User: The target is the 50S ribosomal protein L31e from Thermoprotei: MSGEIKVWRSKIAPTTRGAIFRAKRWFYATFFSKAPEDKREASKRNWTQLARKLVEETNKEGVSDKGGRVIIYYKDEDGVFTPIRAEVEVYVLEPIKTITVPFTEGSETSENISEVEAEIEEE
The starting binder is a nanobody: EVQLVESGGGLVQPGGSLRLSCAASGFTFSESDMSWVRQAPGKGLEWVSYIRAKGNLKNYADSVKGRFTISRDNSKNTLYLQMNSLRAEDTASYYCARIPEENNGKVVWGQGTLVTVSS

Predicted starting complex, target first:
Amino acid sequence: MSGEIKVWRSKIAPTTRGAIFRAKRWFYATFFSKAPEDKREASKRNWTQLARKLVEETNKEGVSDKGGRVIIYYKDEDGVFTPIRAEVEVYVLEPIKTITVPFTEGSETSENISEVEAEIEEE
Amino acid sequence: EVQLVESGGGLVQPGGSLRLSCAASGFTFSESDMSWVRQAPGKGLEWVSYIRAKGNLKNYADSVKGRFTISRDNSKNTLYLQMNSLRAEDTASYYCARIPEENNGKVVWGQGTLVTVSS
């Protein structure tokens, strides 16, 4: 088996098109924004081919507006993004309930803000 | 360290069946998505099947749909691939793969088990 294969997953998005957009943001942040011109252009060509296929296959399957996530298996070949395969998980998303959190103006100190924010971890 | 040991390969006639097993250690098996991947002689990798950590989502390559079944037993840290109606084109080394939870993490493979389908 040649080369080290890595994987990236989006979070579940409200639409598969939105999940593809999240993959686009990850690609540009990881392989484009700080790469030398020759490497970023090679990576962009590969990304563009992958993105086109993702859009085409989700359109063909009629699932562009369904919930979903994108999973990309790839190699980082000396700074060049080389996709191996991708998967789109497709979901029916239904609301369960609405939780109401009332908010009332009042005085508040910042003493507990850092503890609350520490409990709110990025997923 | 992550270790994956595949077994159950061998020589089988077309139309036959085999059950592959993958013994996993060095990670929390019940929290990892897993795959079977195969490589025919002189060919590239082909993802055969995928199963989520909880086992609630499975998928298959078109070439094996309806013939192969992936399963897992999280109490035994074991991944399985039931292969039925085997064909000559299923001849390959079959690898168990652990899919990392963390983004940009490395896929880890076992050493593989050889399946030869020949009359």
How does it sit on the target?

Reply: The structures and binding effects described here are all computed predictions, not experimental findings. Numbering runs sequentially along each chain, with no antibody scheme, and residues are the binder's unless marked as the target's.

CDR3 lies alongside a target strand, with N104, G105 and V107 forming backbone hydrogen bonds to target V7 and I5. I99, P100 and V107 cover a hydrophobic patch of target I5, V7 and Y73. D33 forms a salt bridge with target R9, and R52 another with target E89, while framework residues rest against target M1, I5, Y73 and R85.

User: Classify the I99→V + K106→E mutant as affinity-enhancing, affinity-reducing or neutral.

Reply: Strongly affinity-reducing, by prediction. I99 lies against target V7 and Y73, and K106 against target E4, but the mutant cannot be placed reliably. Valine may underfill the patch, and glutamate may repel target E4.

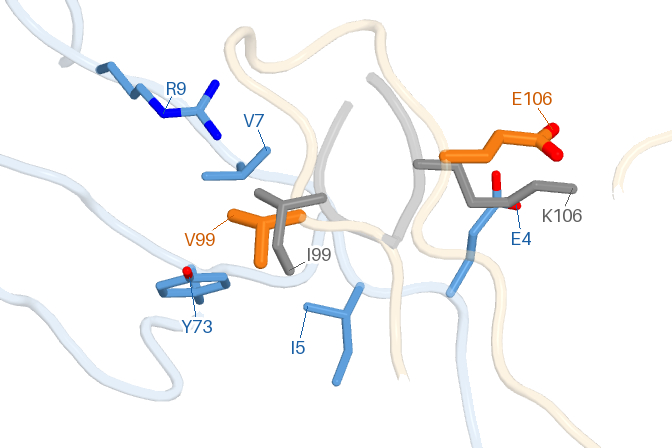
I99→V + K106→E is overlaid on the parent's pose, with old side chains gray, new ones orange, and target E4, V7 and Y73 blue. In every panel, a dashed line is a polar contact in that particular model; some don't hold up in repeat predictions, and the text doesn't count them.

User: Does K106→S + V107→I make this a weaker binder?

Reply: Not weaker; predicted to be stronger, in fact. Serine stays against target E4 and adds a hydrogen bond to it. Isoleucine keeps the backbone bond to target I5 and may fill the space by target I5 and Y73 more fully. Either could account for the gain, and both enter the parent sequence.

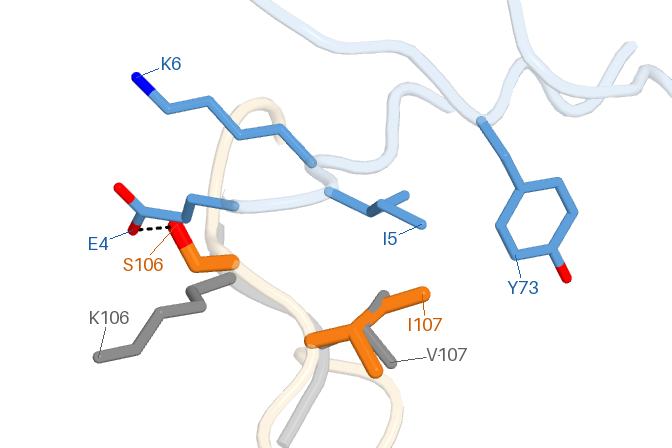
K106→S + V107→I appears with target E4, I5, K6 and Y73.

User: Is binding worse or better with S32→A + E101→Q?

Reply: Better, as modelled. Position 32 in CDR1 has no lasting target contact, and position 101 in CDR3 only grazes target R9 before and after, so the contacts do not explain the gain. Both substitutions carry forward.

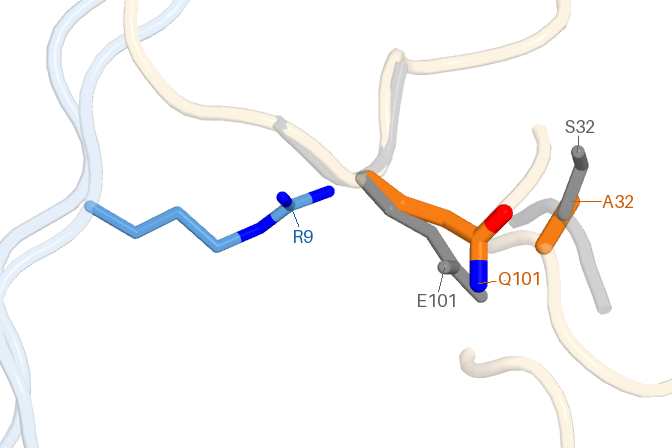
S32→A + E101→Q is shown with target R9.

User: How would you classify L57→N + P100→W?

Reply: As sharply reducing predicted affinity. In the parent sequence, L57 in CDR2 just brushes target E89, while P100 sits against target V7 and bonds through its backbone to target R9. No dependable arrangement emerges for the mutant, perhaps because tryptophan crowds the strand and removes proline's restraint on CDR3.

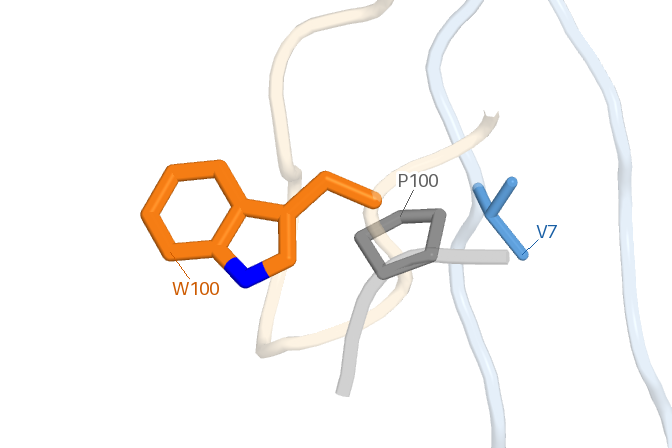
P100→W is shown beside target V7.

User: Would N104→Q + I107→L weaken binding?

Reply: Yes, a much weaker binder is predicted, with no trustworthy placement. N104 pairs with the backbone of target V7 and hydrogen-bonds to target W26 and Y74, while I107 nestles against target I5, V7 and Y73. Both substitutions preserve chemical character, so glutamine's extra length or leucine's different branching may be the difficulty.

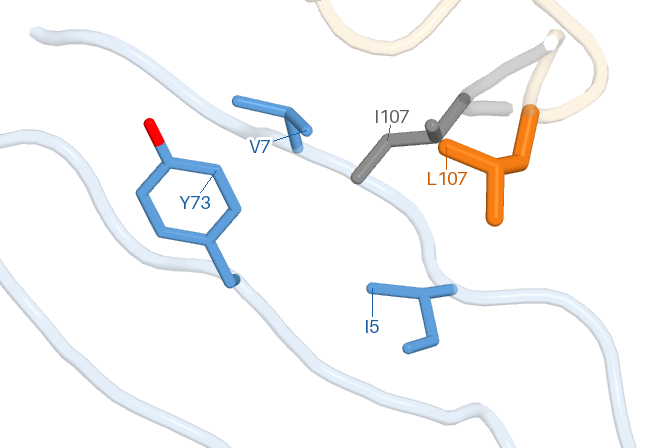
I107→L is overlaid on the parent's pose beside target I5, V7 and Y73.

User: Does binding get worse or better with R52→Y + I107→Y?

Reply: Far worse in the prediction, and the mutant's position is uncertain. R52 in CDR2 lies near the like charge of target R69, but bridges to target E89 and hydrogen-bonds to target Y91. Tyrosine cannot supply that salt bridge, and at 107 its ring may be too large for the hydrophobic patch.

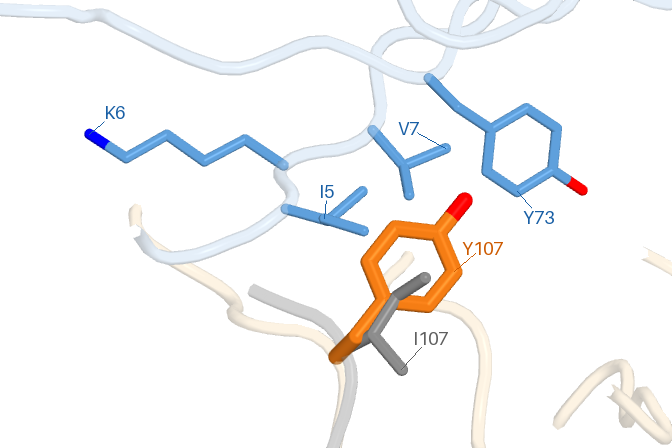
I107→Y is laid onto the parent's pose near target I5, K6, V7 and Y73.

User: Is G105→E + I107→L affinity-enhancing, affinity-reducing or neutral?

Reply: Affinity-reducing, by a large computed margin. The backbone bonds to target V7 and I5 survive, and leucine meets the same residues as isoleucine. In the framework, W47 loses target Y73 while W109 gains target I5. These shifts hardly explain so large a drop, though the loop may depend on glycine's flexibility or on a β-branched residue, well suited to strands, at 107.

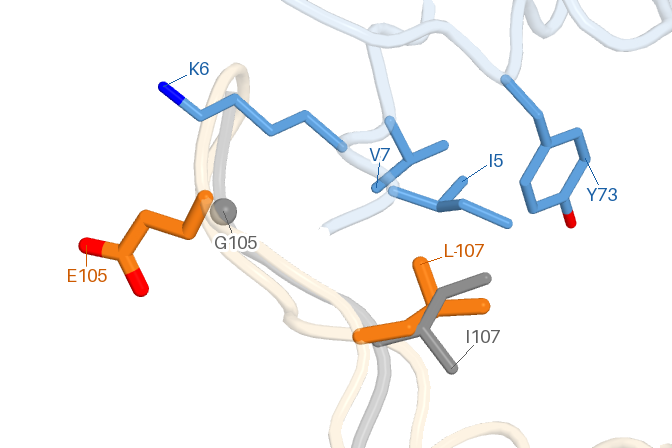
G105→E + I107→L appears with target I5, K6, V7 and Y73.

User: Can you tell me whether I99→Y + S106→G gives a weaker binder?

Reply: Yes, it is expected to be weaker. I99 now touches only target V7, and tyrosine adds contact and a hydrogen bond with target Y73. Glycine, however, gives up serine's bond to target E4 and only skims target I5 and K6. That loss, or the strain of accommodating tyrosine, may outweigh the new contacts.

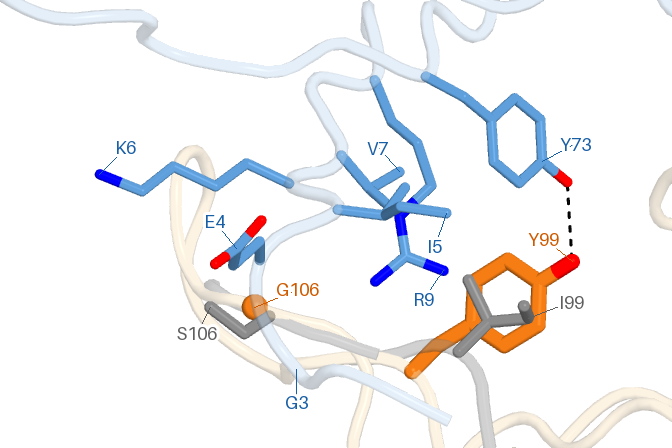
I99→Y + S106→G is drawn with target E4, I5, K6, V7 and Y73.

User: Is binding worse or better with G55→N + N104→G?

Reply: Better, according to the prediction. N55 in CDR2 gains a faint touch on target Y91. G104 keeps the backbone bond to target V7 but drops the bonds to target W26 and Y74, which therefore seem dispensable. Elsewhere, Y50 meets target E87 and R52 loses its bond to target Y91. Glycine may ease the loop against the strand, though neither substitution is isolated. This becomes the parent sequence.

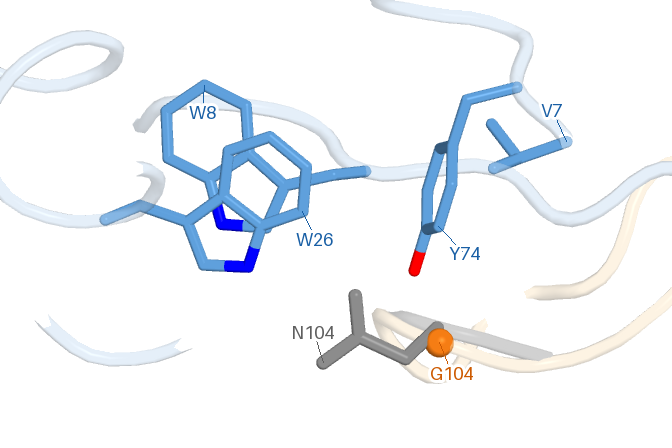
N104→G is shown with target V7, W8, W26 and Y74.

User: Classify the effect of I99→D + G105→I on affinity.

Reply: Heavily affinity-reducing, as computed, with no reliable bound structure. Aspartate would put a charge where I99 meets the nonpolar target V7. Isoleucine may also hinder the backbone pairing that G105 makes with that residue.

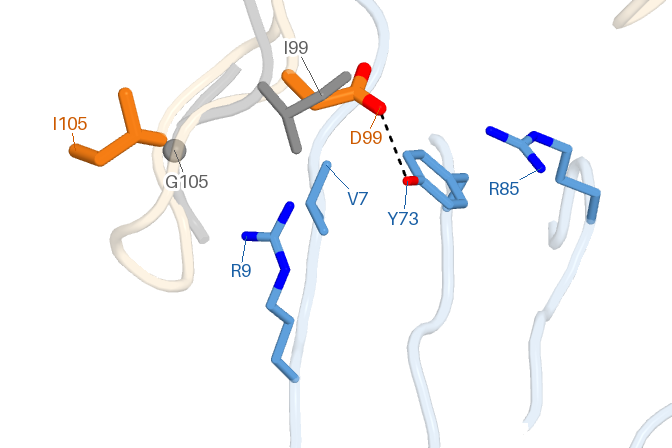
I99→D + G105→I appears with target V7, R9, Y73 and R85.

User: Is the G104→A + I107→P mutant a weaker binder?

Reply: Yes, far weaker by prediction, and its placement is unresolved. Proline lacks the amide hydrogen used in strand pairing, so it probably disrupts the backbone bonding of I107 with target I5. Alanine might also restrict the loop where G104 bonds to target V7.

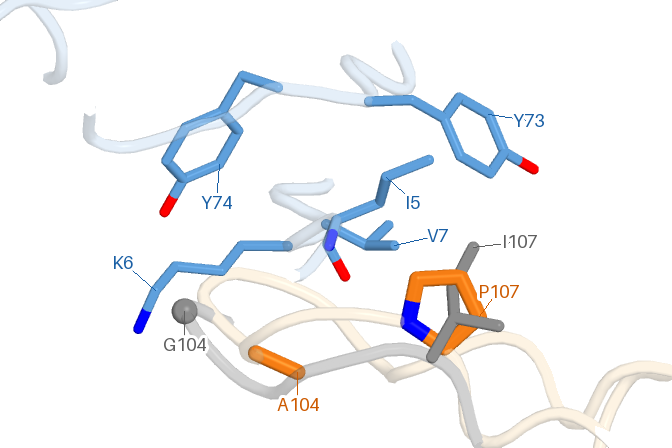
G104→A + I107→P is overlaid on the parent's pose near target I5, V7, Y73 and Y74.

User: Does A53→G + K58→I leave binding worse or better?

Reply: Neither; predicted binding is about unchanged. These CDR2 positions make no persistent target contact in either form. I99 picks up target Y73 without evident benefit, and the parent sequence stays as it is.

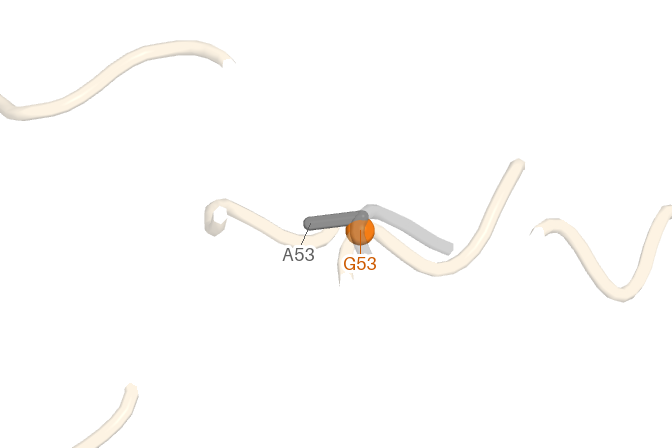
A53→G is shown with no target residue near enough to draw.

User: Does K54→I + N56→G weaken binding?

Reply: Not weaker, just roughly equivalent as modelled. Neither CDR2 position engages the target steadily before or after, which probably explains the tolerance. These substitutions are not carried forward.

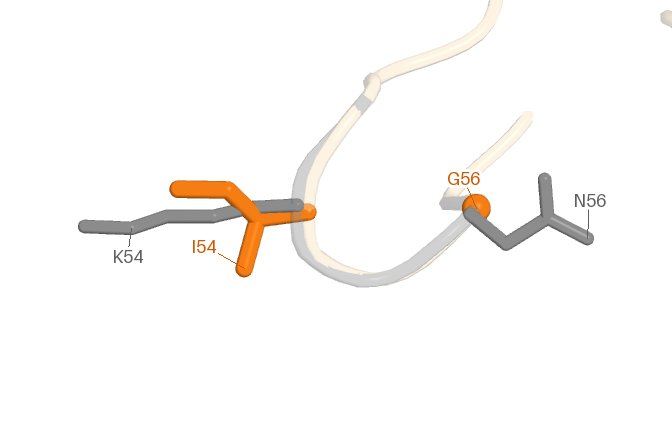
K54→I + N56→G appears with no target residue within drawing range.

User: Is binding worse or better with S106→P + I107→V?

Reply: Worse, the prediction says. Proline still touches target E4 but lacks serine's hydrogen bond. Valine retains the backbone bond and the contacts with target I5 and Y73, but no longer reaches target V7. Either loss could contribute.

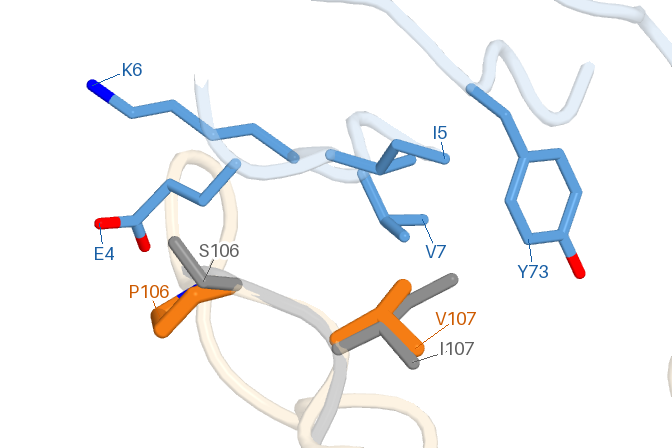
S106→P + I107→V is drawn with target E4, I5, V7 and Y73.

User: Is G105→L + I107→L enhancing, reducing or neutral for affinity?

Reply: Greatly affinity-reducing in the model, which finds no convincing fit. G105 and I107 pair with the backbones of target V7 and I5, and leucines may distort that stretch. Every mutant carrying I107→L fares badly, which casts suspicion on it, though it never appears alone.

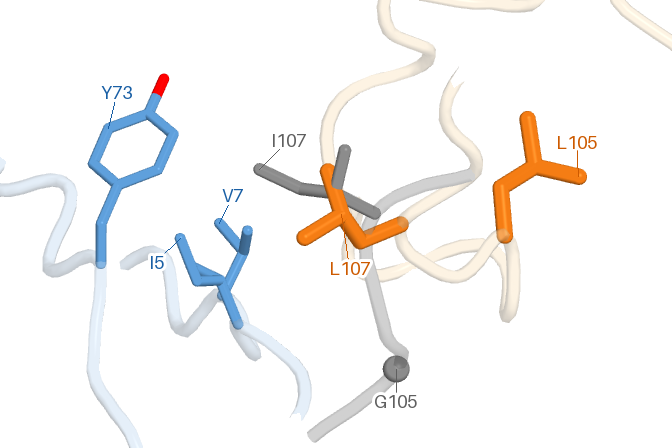
G105→L + I107→L is laid onto the parent's pose beside target I5, V7 and Y73.

User: Would R52→S + P100→F make a weaker binder?

Reply: Yes, a far weaker one is expected, with no settled binding geometry. R52 now forms salt bridges with target E87 and E89, which short, neutral serine cannot replace. Phenylalanine may also be too bulky where P100 meets target V7.

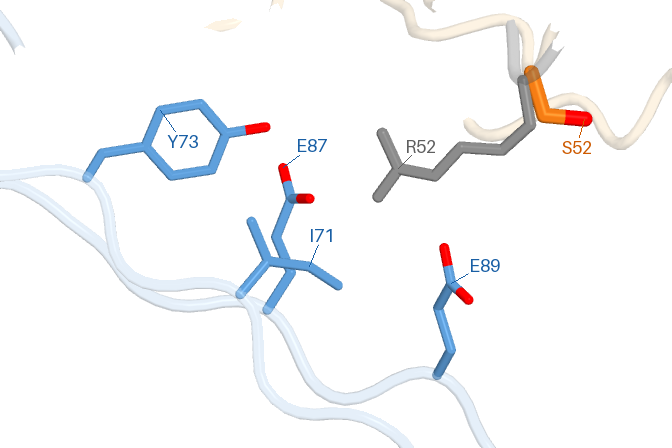
R52→S is overlaid on the parent's pose near target I71, Y73, E87 and E89.

User: Which design comes out best overall?

Reply: The one carrying S32→A + G55→N + E101→Q + N104→G + K106→S + V107→I, which has a confidently modelled interface and is predicted to bind far better than the start: EVQLVESGGGLVQPGGSLRLSCAASGFTFSEADMSWVRQAPGKGLEWVSYIRAKNNLKNYADSVKGRFTISRDNSKNTLYLQMNSLRAEDTASYYCARIPQENGGSIVWGQGTLVTVSS

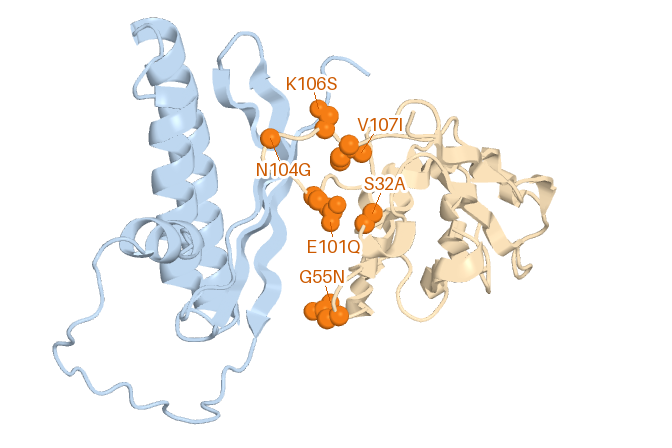
The final complex shows the target in pale blue and the binder in pale orange, with side chains that differ from the start as orange spheres.

User: What does this target want from a binder?

Reply: The predictions favor a CDR3 that pairs backbone to backbone with target I5 and V7. That means glycines at 104 and 105, a small hydrogen-bonding serine at 106 facing target E4, and β-branched isoleucine at 107 against target I5, V7 and Y73. Compact, nonpolar I99 and P100 cover target V7, while N103 engages target W8 and R9.

Around that core, the favored design keeps complementary charges, with D33 at target R9 and R52 at target E87 and E89. Hydrophobic framework residues add support, W47 against target Y73 and R85, and L45 and W109 against target M1. Positions 53, 54, 56 and 58 appear tolerant.

The predictions disfavor mutants that replace I99 or R52, put an aromatic ring at 100, add a side chain at 105, lose the hydroxyl at 106, or place leucine, tyrosine or proline at 107. Because the substitutions come in pairs, each single-position preference remains an inference.